A proline marks the turn between two strands of the target, a cyclic nucleotide-binding protein from Beijerinckiaceae. Those strands offer backbone for pairing, and nearby leucines provide a nonpolar surface. The structures and binding effects described here are all computed by a predictive model, not measured.

Target: MVPPPPPDTARFSLFGLLDAADSAALAPLLRRRRFDAGRLVFQRNDPADEVLLVTAGQLRISVCSVEGRELAFRIAVPGDTIGEIGVLDNRRRSADVTALCASEAFALGRADLNQLLISRPPMAMGVIQFLCGRLRDTSEQLETLALQRVEARLARLLLRLLTAGGPVCGEMQLTLQITQSEIGGLIGASRPKVNVAFGVLEEHGAIRRCGKTLVCRLQVLSRIAETADA

Starting minibinder: QKSASFSINLKALGLGLSMSDLKSLEVDLKVEGNKLTVDTKIKIGKYTIEVTGIFKFPEPLSKNVDIEATFDIENQILKVKVTEKPKHQ

In silico complex, binder last:
């Protein structure tokens, strides 16, 4: 039997950079988890018994309103950490997690995590810095939602999606099958508000809709994204 | 040396791309005088993403160009870069 490859514990965001001794202490505590594409891994308010350290694939972490509308999300990729909050603070899951494609992770149980943090101060410091990073990311998302009009948030989304370098790149054509409801989840707006925002961008000449293709004028989008802070 | 590039940030769409999805990547280009058109198509789960960049240079381009497509799996950024090859030493 060929043994499974050893985990690459030095690269997980939860702990930062681990020395050889800490990596050796972590490795035997990890259990493999596999998720098929589309799998709901856990939901908000489920018991939080373990942290997931992503090794392959992509997972969507989302928070929804009581009405089921997605308010915020992020994507976890290899090296990222999922489900740490409820484990660390001894509460239930704080978000929904869905595998976007076939994915793998190492699971680390609550009891084992707590013992590592007590016995290995460098690992505990790594977790603190990881949580500070989470707090900064969340604060930036809140600032965006609080300060920007929906059409500016849509313009920023398109500018984040598409960047270009070279002489006189004024237009890019984008074709994708993403719904206005899904866009609403990305920019924190209802579907009707997203639809109005698309109309505003068209009216300003920032975009043009041709069937399923969106013709984007990046300079105009940038102007709208910058001038929305009123 | 003339070049043009663009990037597609898949995290901005809430999408995740696996290494197997990269097999569907198609990049086509067309040079028409001073105009370079670069078409990129990739399939991710149920989504097909097509991005067309249109670049106009102050001088005509050689039809002899290099295409480089790279994917940063950690940041989920697909970058396509086109560079005009030197004609002679």
């Amino acid at each position: 039997m060929v043994p499974p490859p050893p985990p690459d514990t030095a690269r997980f965001s939860l702990f930062g950079l681990l020395d050889a001794a800490d990596s050796a202490a972590l490795a035997p505590l990890l259990r493999r988890r596999r998720f098929d594409a589309g799998r709901l891994v856990f939901q908000r308010n489920d018991p939080a018994d373990e942290v997931l350290l992503v090794t392959a694939g992509q997972l969507r972490i989302s928070v929804c309103s009581v009405e089921g509308r997605e308010l915020a999300f992020r994507i976890a990729v290899p090296g990222d950490t999922i489900g740490e909050i409820g484990v660390l603070d001894n509460r239930r899951r704080s978000a929904d997690v869905t595998a976007l494609c076939a994915s793998e992770a190492f699971a680390l149980g609550r009891a084992d995590l707590n013992q590592l943090l007590i016995s290995r101060p460098p690992m505990a410091m790594g977790v603190i810095q990881f949580l500070c990073g989470r707090l900064r990311d969340t604060s930036e998302q809140l600032e965006t939602l609080a300060l920007q009009r929906v059409e500016a948030r849509l313009a920023r989304l398109l500018l984040r999606l598409l960047t270009a370098g070279g002489p006189v790149c004024g237009e890019m054509q984008l074709t994708l099958q993403i719904t206005q409801s899904e866009i609403g989840g990305l920019i924190g707006a209802s579907r009707p508000k997203v639809n109005v925002a698309f109309g505003v961008l068209e009216e300003h000449g920032a975009i043009r809709r041709c069937g399923k293709t969106l013709v984007c004028r990046l300079q105009v989008l940038s102007r709208i994204a910058e001038t929305a802070d009123a | 040396q003339k070049s043009a590039s663009f990037s597609i940030n898949l995290k901005a769409l809430g999408l995740g791309l696996s290494m197997s999805d990269l097999k569907s990547l198609e990049v086509d280009l067309k040079v028409e005088g001073n105009k370079l058109t670069v078409d990129t198509k990739i399939k991710i789960g149920k989504y097909t993403i097509e991005v067309t960049g249109i670049f106009k240079f102050p001088e005509p381009l050689s039809k002899n160009v290099d295409i480089e497509a790279t994917f940063d799996i950690e940041n989920q950024i697909l970058k396509v870069k086109v560079t005009e090859k030197p004609k002679h030493q």

Numbered along the sequence shown, the proline is the target's Pro167, and the binder's Phe57 rests on it. The binder's first strand pairs with target residues Leu161, Thr163 and Gly165, and its fourth with Gln173 and Thr175. The loop after the first strand reaches the target's Leu161, Leu176 and Ile178. All mutations are in the binder.

## Design 1: The loop after the first strand

In L10F+L15M, Leu10 has no steady target contact, and Leu15 only grazes the target's Ile75 and Leu100. Predicted affinity is higher, and this becomes the working design. Met15 packs against Ile178, while Phe10 stays off the target. Methionine's flexible reach may help, though the mutations are not separated.

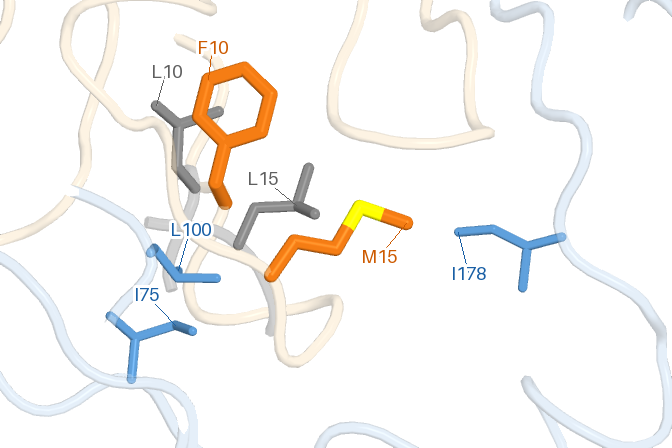
L10F+L15M near the target's Ile75, Leu100 and Ile178, with old side chains gray, new ones orange and target residues blue. In every panel, a dashed line is a polar contact in that particular model; only those that persist from model to model count as bonds in the text.

## Design 2: Positions 11 and 50

K11Q+E50P replaces Lys11, which has no steady contact here, and Glu50, whose backbone pairs with the target's Thr175. The modelled interface deteriorates sharply. Pro50 keeps a backbone bond to Thr175 and packs on it, but the binder's Ala12 loses Leu161, and its Leu13 loses Leu176 and Ile178. Proline lacks an amide hydrogen and may distort the strand enough to shift the loop.

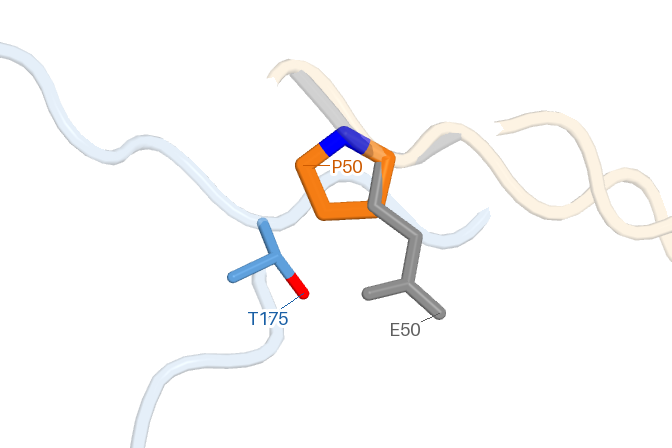
E50P beside the target's Thr175, with the old binder overlaid on the new pose.

## Design 3: Positions 15, 19 and 44

Of the residues changed by M15L+M19E+I44V, only Met15 has a steady target contact, with Ile178. Predicted affinity is essentially unchanged, so the working design stays. Leu15 merely brushes Ile75, and the binder's Lys46 gains a salt bridge to the target's Glu182. Either the methionine contact is worth little or the bridge offsets its loss.

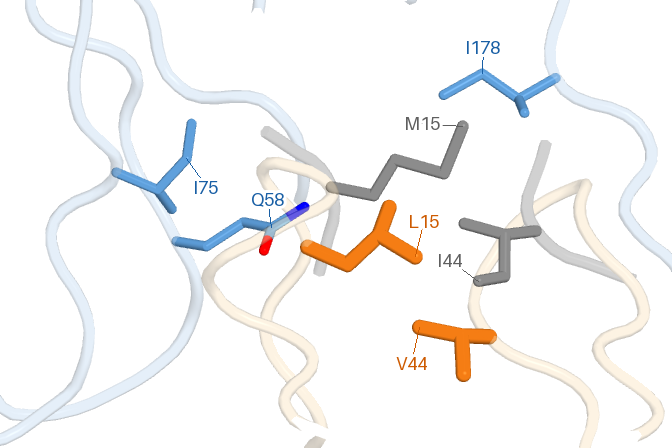
M15L+I44V with the target's Gln58, Ile75 and Ile178.

## Design 4: Aromatics at 47 and 57

Y47S+F57M changes Tyr47, which packs on the target's Gln177 and Ile178 and hydrogen-bonds to Glu182, along with Phe57 on Pro167. The variant is predicted to bind much more weakly. Ser47 hardly reaches Gln177, whereas Met57 still meets Pro167. Lost bulk at 47 could be responsible, as could the loss of a flat ring against the proline.

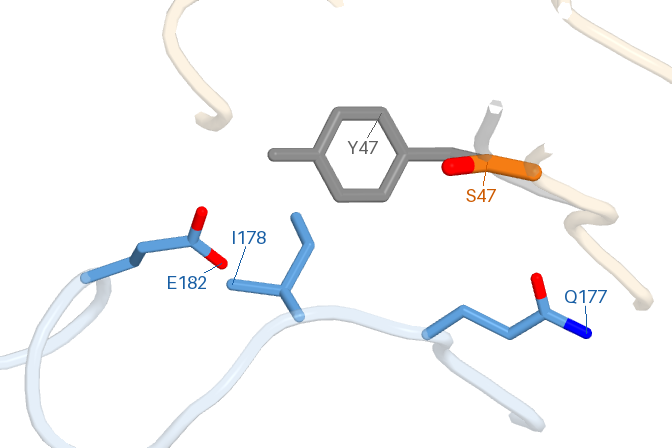
Y47S with the target's Gln177, Ile178 and Glu182.

## Design 5: Both paired strands

N9R+T52S alters Asn9, which pairs with and packs on the target's Leu161, and Thr52, paired with Gln173. The modelled interaction holds level, and neither mutation is kept. Both backbone pairings survive, and Arg9 adds packing on the target's Arg160 and a hydrogen bond to its backbone. These positions may contribute mainly through their main chains.

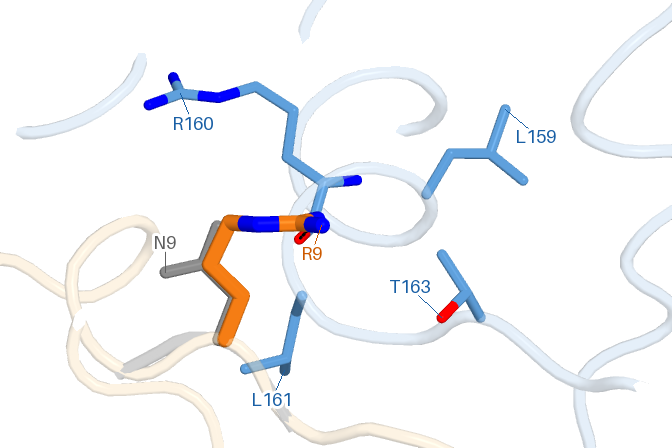
N9R with the target's Leu159, Arg160, Leu161 and Thr163.

## Design 6: Along the fourth strand

T52V+G53P+K56E changes Thr52, paired with the target's Gln173; Gly53, which skims Glu171 and Met172; and Lys56, which skims Pro167 and Val168. The modelled interface improves, and all three mutations enter the working design.

Val52 adds packing on Gln173, Pro53 packs on Met172, and Glu56 pairs its backbone with Val168. The binder's Val51 also gains Met172 as its Phe6 loses it, and its Ala4 reaches Pro167. Longer pairing and closer nonpolar packing probably both contribute.

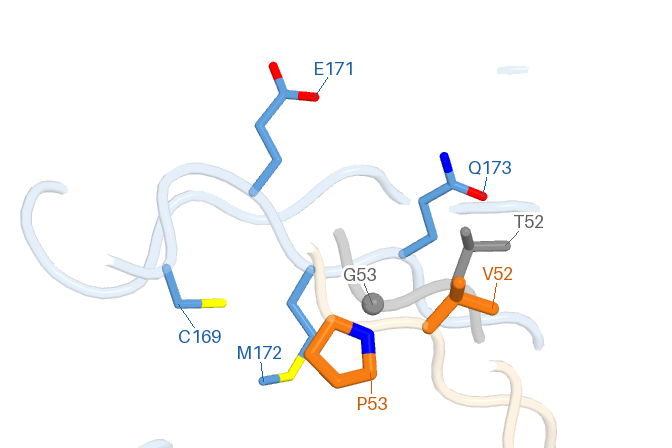
T52V+G53P with the target's Cys169, Glu171, Met172 and Gln173.

## Design 7: Positions 19 and 35

Neither Met19, in a helix, nor Lys35, in the third strand, has a steady target contact before M19E+K35R. Predicted affinity barely moves, and the working design stands. The new residues also stay clear of the target, which probably explains the indifference, although the binder's Phe55 picks up Ala164.

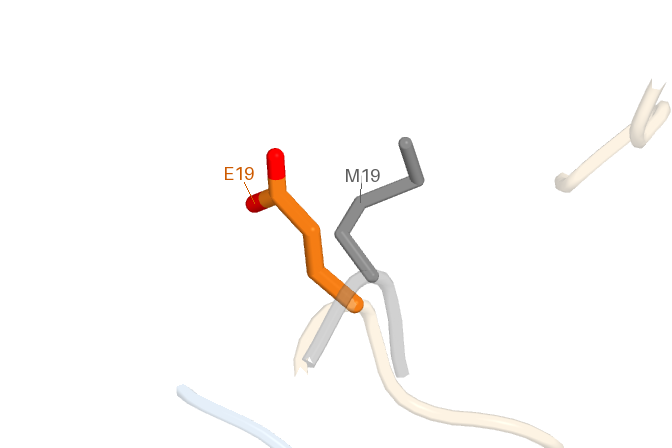
M19E, with the old binder overlaid on the new pose and no target residue near enough to draw.

## Design 8: Positions 14 and 48

G14N+T48E replaces Gly14, lightly touching the target's Ile75 and Leu186, and Thr48, lightly touching Thr175, Leu176 and Gln177. This design is predicted to bind more tightly and becomes the working design. Asn14 packs on Leu186, Glu48 remains peripheral, and the binder's Met15 lets go of Ile178. A side chain filling the space beside Leu186 is a plausible cause, but is not tested alone.

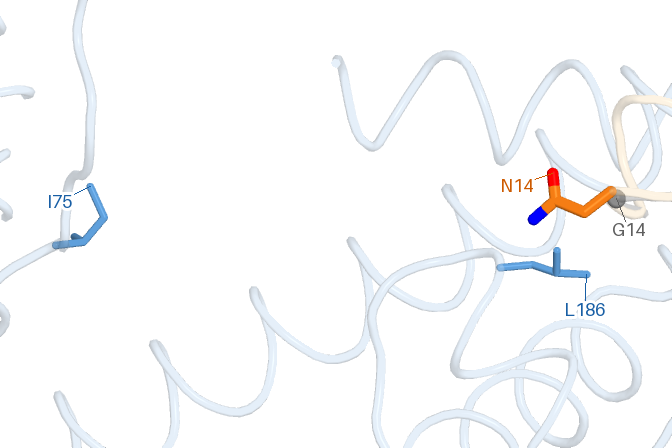
G14N with the target's Ile75 and Leu186.

## Design 9: Positions 13 and 47

L13V+Y47H changes Leu13, on the target's Leu161 and Leu176, and Tyr47, which packs on Gln177 and bonds to Glu182. The modelled interaction is about as strong as before, and the pair is not adopted. Val13 keeps both leucines and adds Ile178 and Leu186, while the binder's Met15 gains Leu176. His47 only grazes Gln177, so the Glu182 bond appears dispensable, perhaps because loop packing compensates.

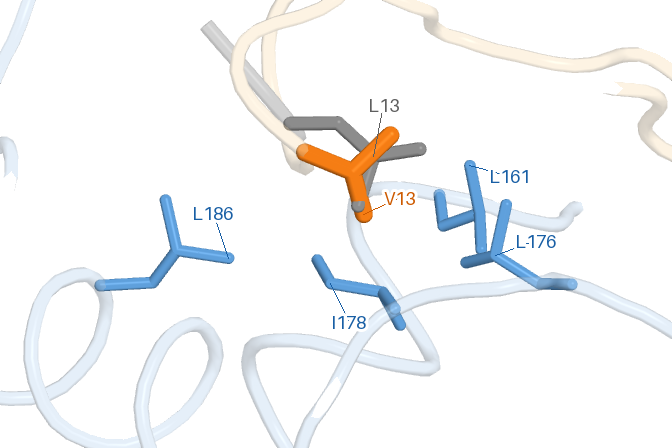
L13V among the target's Leu161, Leu176, Ile178 and Leu186, with the old binder overlaid on the new pose.

## Design 10: Positions 13, 50 and 57

L13V+E50S+F57I alters Leu13 on the target's Leu161 and Leu176, Glu50 paired with Thr175, and Phe57 on Pro167. Predicted affinity is far lower, and the model finds no reliable arrangement from which to read contacts. Since Val13 is tolerated in design 9, suspicion falls on serine's weaker strand preference or the missing ring at 57.

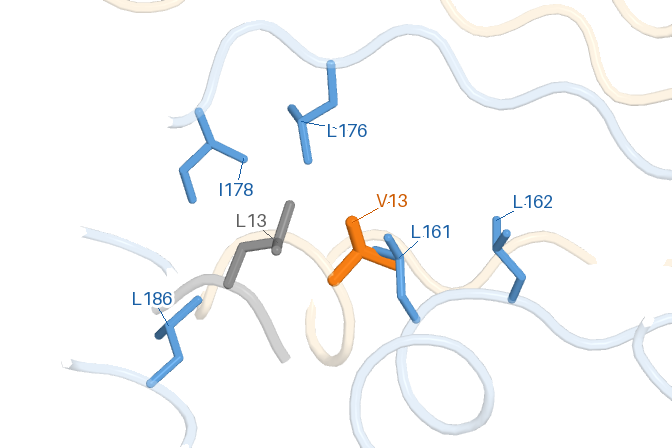
L13V overlaid on the earlier design's pose, with the target's Leu161, Leu176, Ile178 and Leu186.

## Design 11: Along the first strand

In S5I+I8Y, Ser5 pairs with the target's Gly165, and Ile8 just touches Leu161 and Leu162. The modelled interaction gets much weaker. Ile5 preserves the pairing, Tyr8 packs on Leu162, and the binder's Met15 regains Ile178, but its Asn9 and Ala12 stop packing on Leu161. The added bulk may pry this end of the strand away.

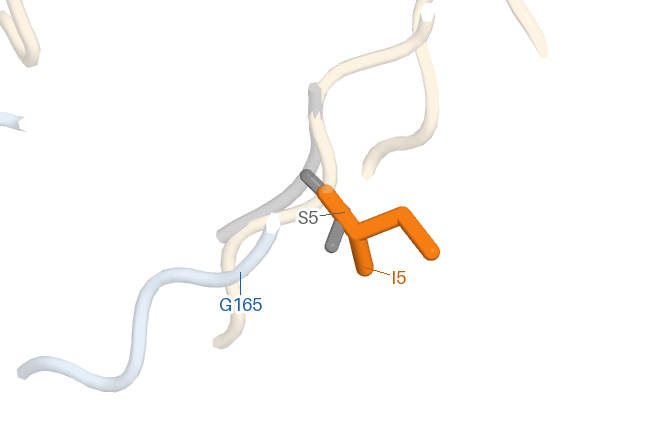
S5I beside the target's Gly165, with the old binder overlaid on the new pose.

## Design 12: Positions 6 and 56

F6L+E56N replaces Phe6, on the target's Ala164, and Glu56, paired with Val168. Predicted affinity stays much the same, and so does the working design. Leu6 packs on Met172 instead, and Asn56 keeps the backbone bond. Apparently neither the ring at 6 nor the charge at 56 is essential.

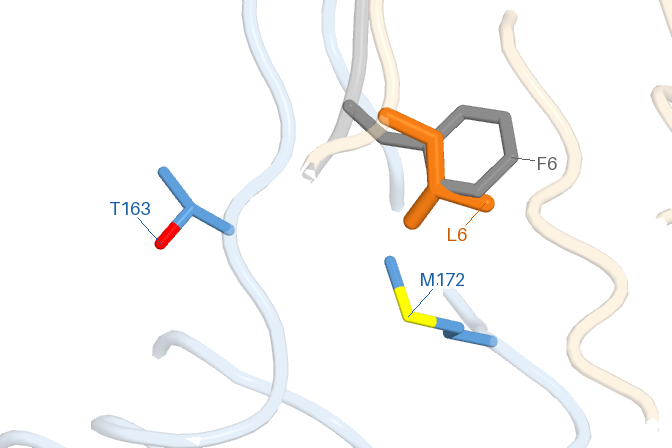
F6L with the target's Thr163 and Met172, the old binder overlaid on the new pose.

## Design 13: Positions 49 and 53

I49V+P53G shortens Ile49, on the target's Leu176, and removes Pro53 from Met172. The modelled interface deteriorates. Val49 still packs on Leu176, but Gly53 scarcely meets Met172. The binder's Val51 loses Met172, its Phe6 regains it, and its Ala4 leaves Pro167. This reverses shifts seen in design 6, suggesting that Pro53 organizes the region, though Val49 may share the cost.

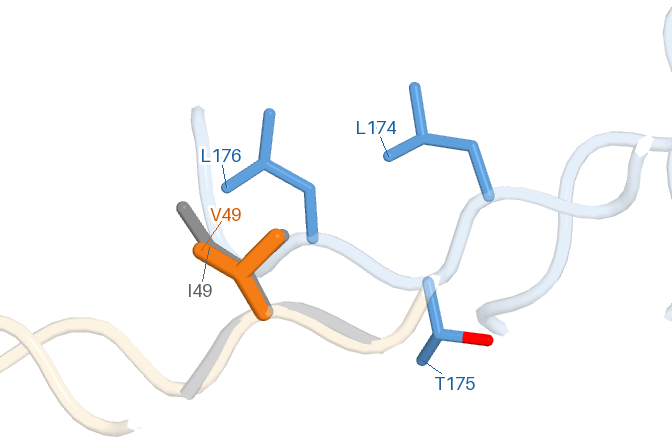
I49V with the target's Leu174, Thr175 and Leu176, the old binder overlaid on the new pose.

## Design 14: Positions 4, 9 and 57

A4S+N9D+F57A changes Ala4 and Phe57, both on the target's Pro167, and Asn9, which pairs with and packs on Leu161. The design is predicted to bind far more weakly, and its placement is too uncertain to assign contacts. Stripping nonpolar cover from Pro167 is one likely cause; putting a negative charge against Leu161 is another.

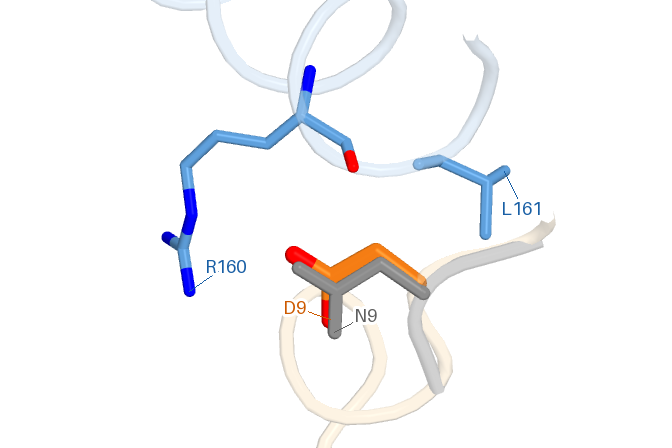
N9D overlaid on the earlier design's pose, with the target's Arg160 and Leu161.

## Design 15: Positions 14, 51 and 56

N14G+V51A+E56K replaces Asn14 on the target's Leu186, Val51 on Leu162 and Met172, and Glu56 paired with Val168. Predicted affinity is markedly lower. Lys56 keeps the pairing, but Gly14 and Ala51 make only glancing contacts, and the binder's Leu13 loses Leu176. Lost packing seems to outweigh new contacts from the binder's Tyr47 to Glu182 and its Glu48 backbone to Gln177.

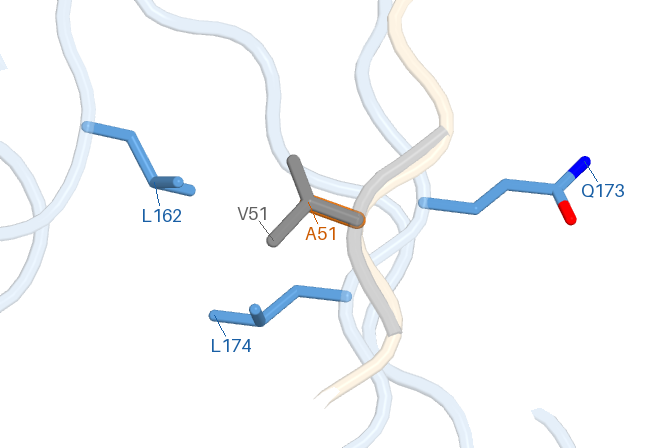
V51A with the target's Leu162, Gln173 and Leu174, the old binder overlaid on the new pose.

## Design 16: Aromatics at 6 and 55

F6W+F55I changes Phe6, on the target's Ala164, and Phe55, on Pro167 and Cys169. The modelled interaction gets considerably weaker. Trp6 spans Ala164 and Met172, while Ile55 only brushes Val168. The binder's Tyr47 gains packing on Glu182, but its Val51 loses Met172 and its Glu56 unpairs from Val168. Crowding by tryptophan, the missing ring at 55, or both may loosen the strand.

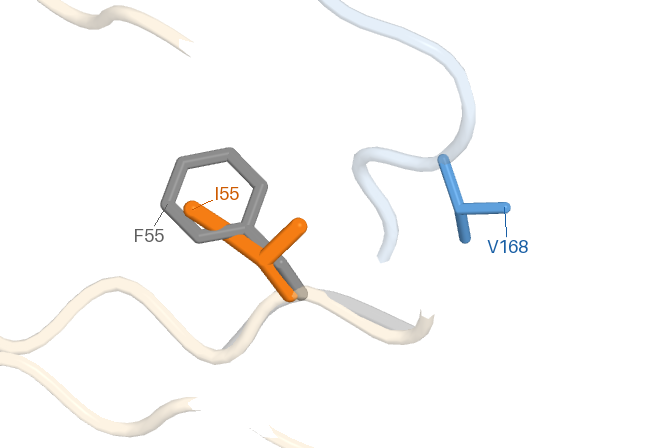
F55I beside the target's Val168, with the old binder overlaid on the new pose.

## What the target wants

Design 8 is the best overall, carrying L10F+G14N+L15M+T48E+T52V+G53P+K56E. Its predicted affinity is far higher than that of the start, and its interface is modelled with confidence.

Final minibinder: QKSASFSINFKALNMGLSMSDLKSLEVDLKVEGNKLTVDTKIKIGKYEIEVVPIFEFPEPLSKNVDIEATFDIENQILKVKVTEKPKHQ

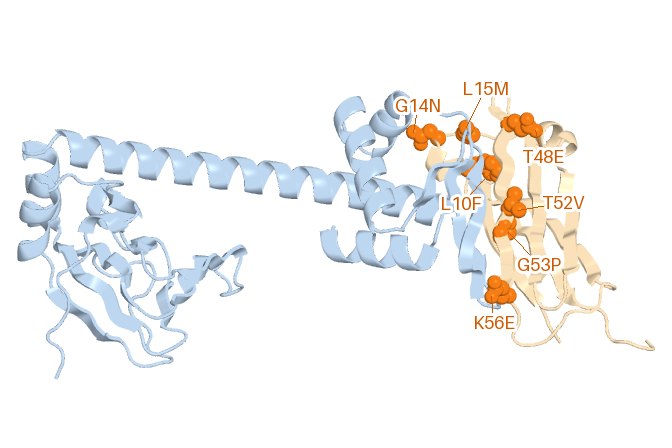
The final complex, with the target pale blue, the binder pale orange and side chains that differ from the start as orange spheres.

The predictions favor backbone pairing on both sides of the target's turn: binder positions 5, 7 and 9 with Gly165, Thr163 and Leu161, and positions 50, 52, 54 and 56 with Thr175, Gln173, Glu171 and Val168.

Around that frame they favor nonpolar packing. In the binder this means phenylalanines at 55 and 57 with Ala4 around Pro167, Val51 and Pro53 against Met172, and branched aliphatic residues at 13 and 49 against Leu176. Position 14 seems to benefit from a side chain that reaches Leu186. Phenylalanine or leucine serves at 6, and tyrosine at 47, where histidine is tolerated alongside Val13.

Most mutations are tested only in combination, so the cautions are provisional. The predictions disfavor proline or serine at 50, extra bulk at 5, 6 and 8, aspartate at 9, very small residues at 47, 51 and 53, and removal of the aromatic rings beside the target's Pro167.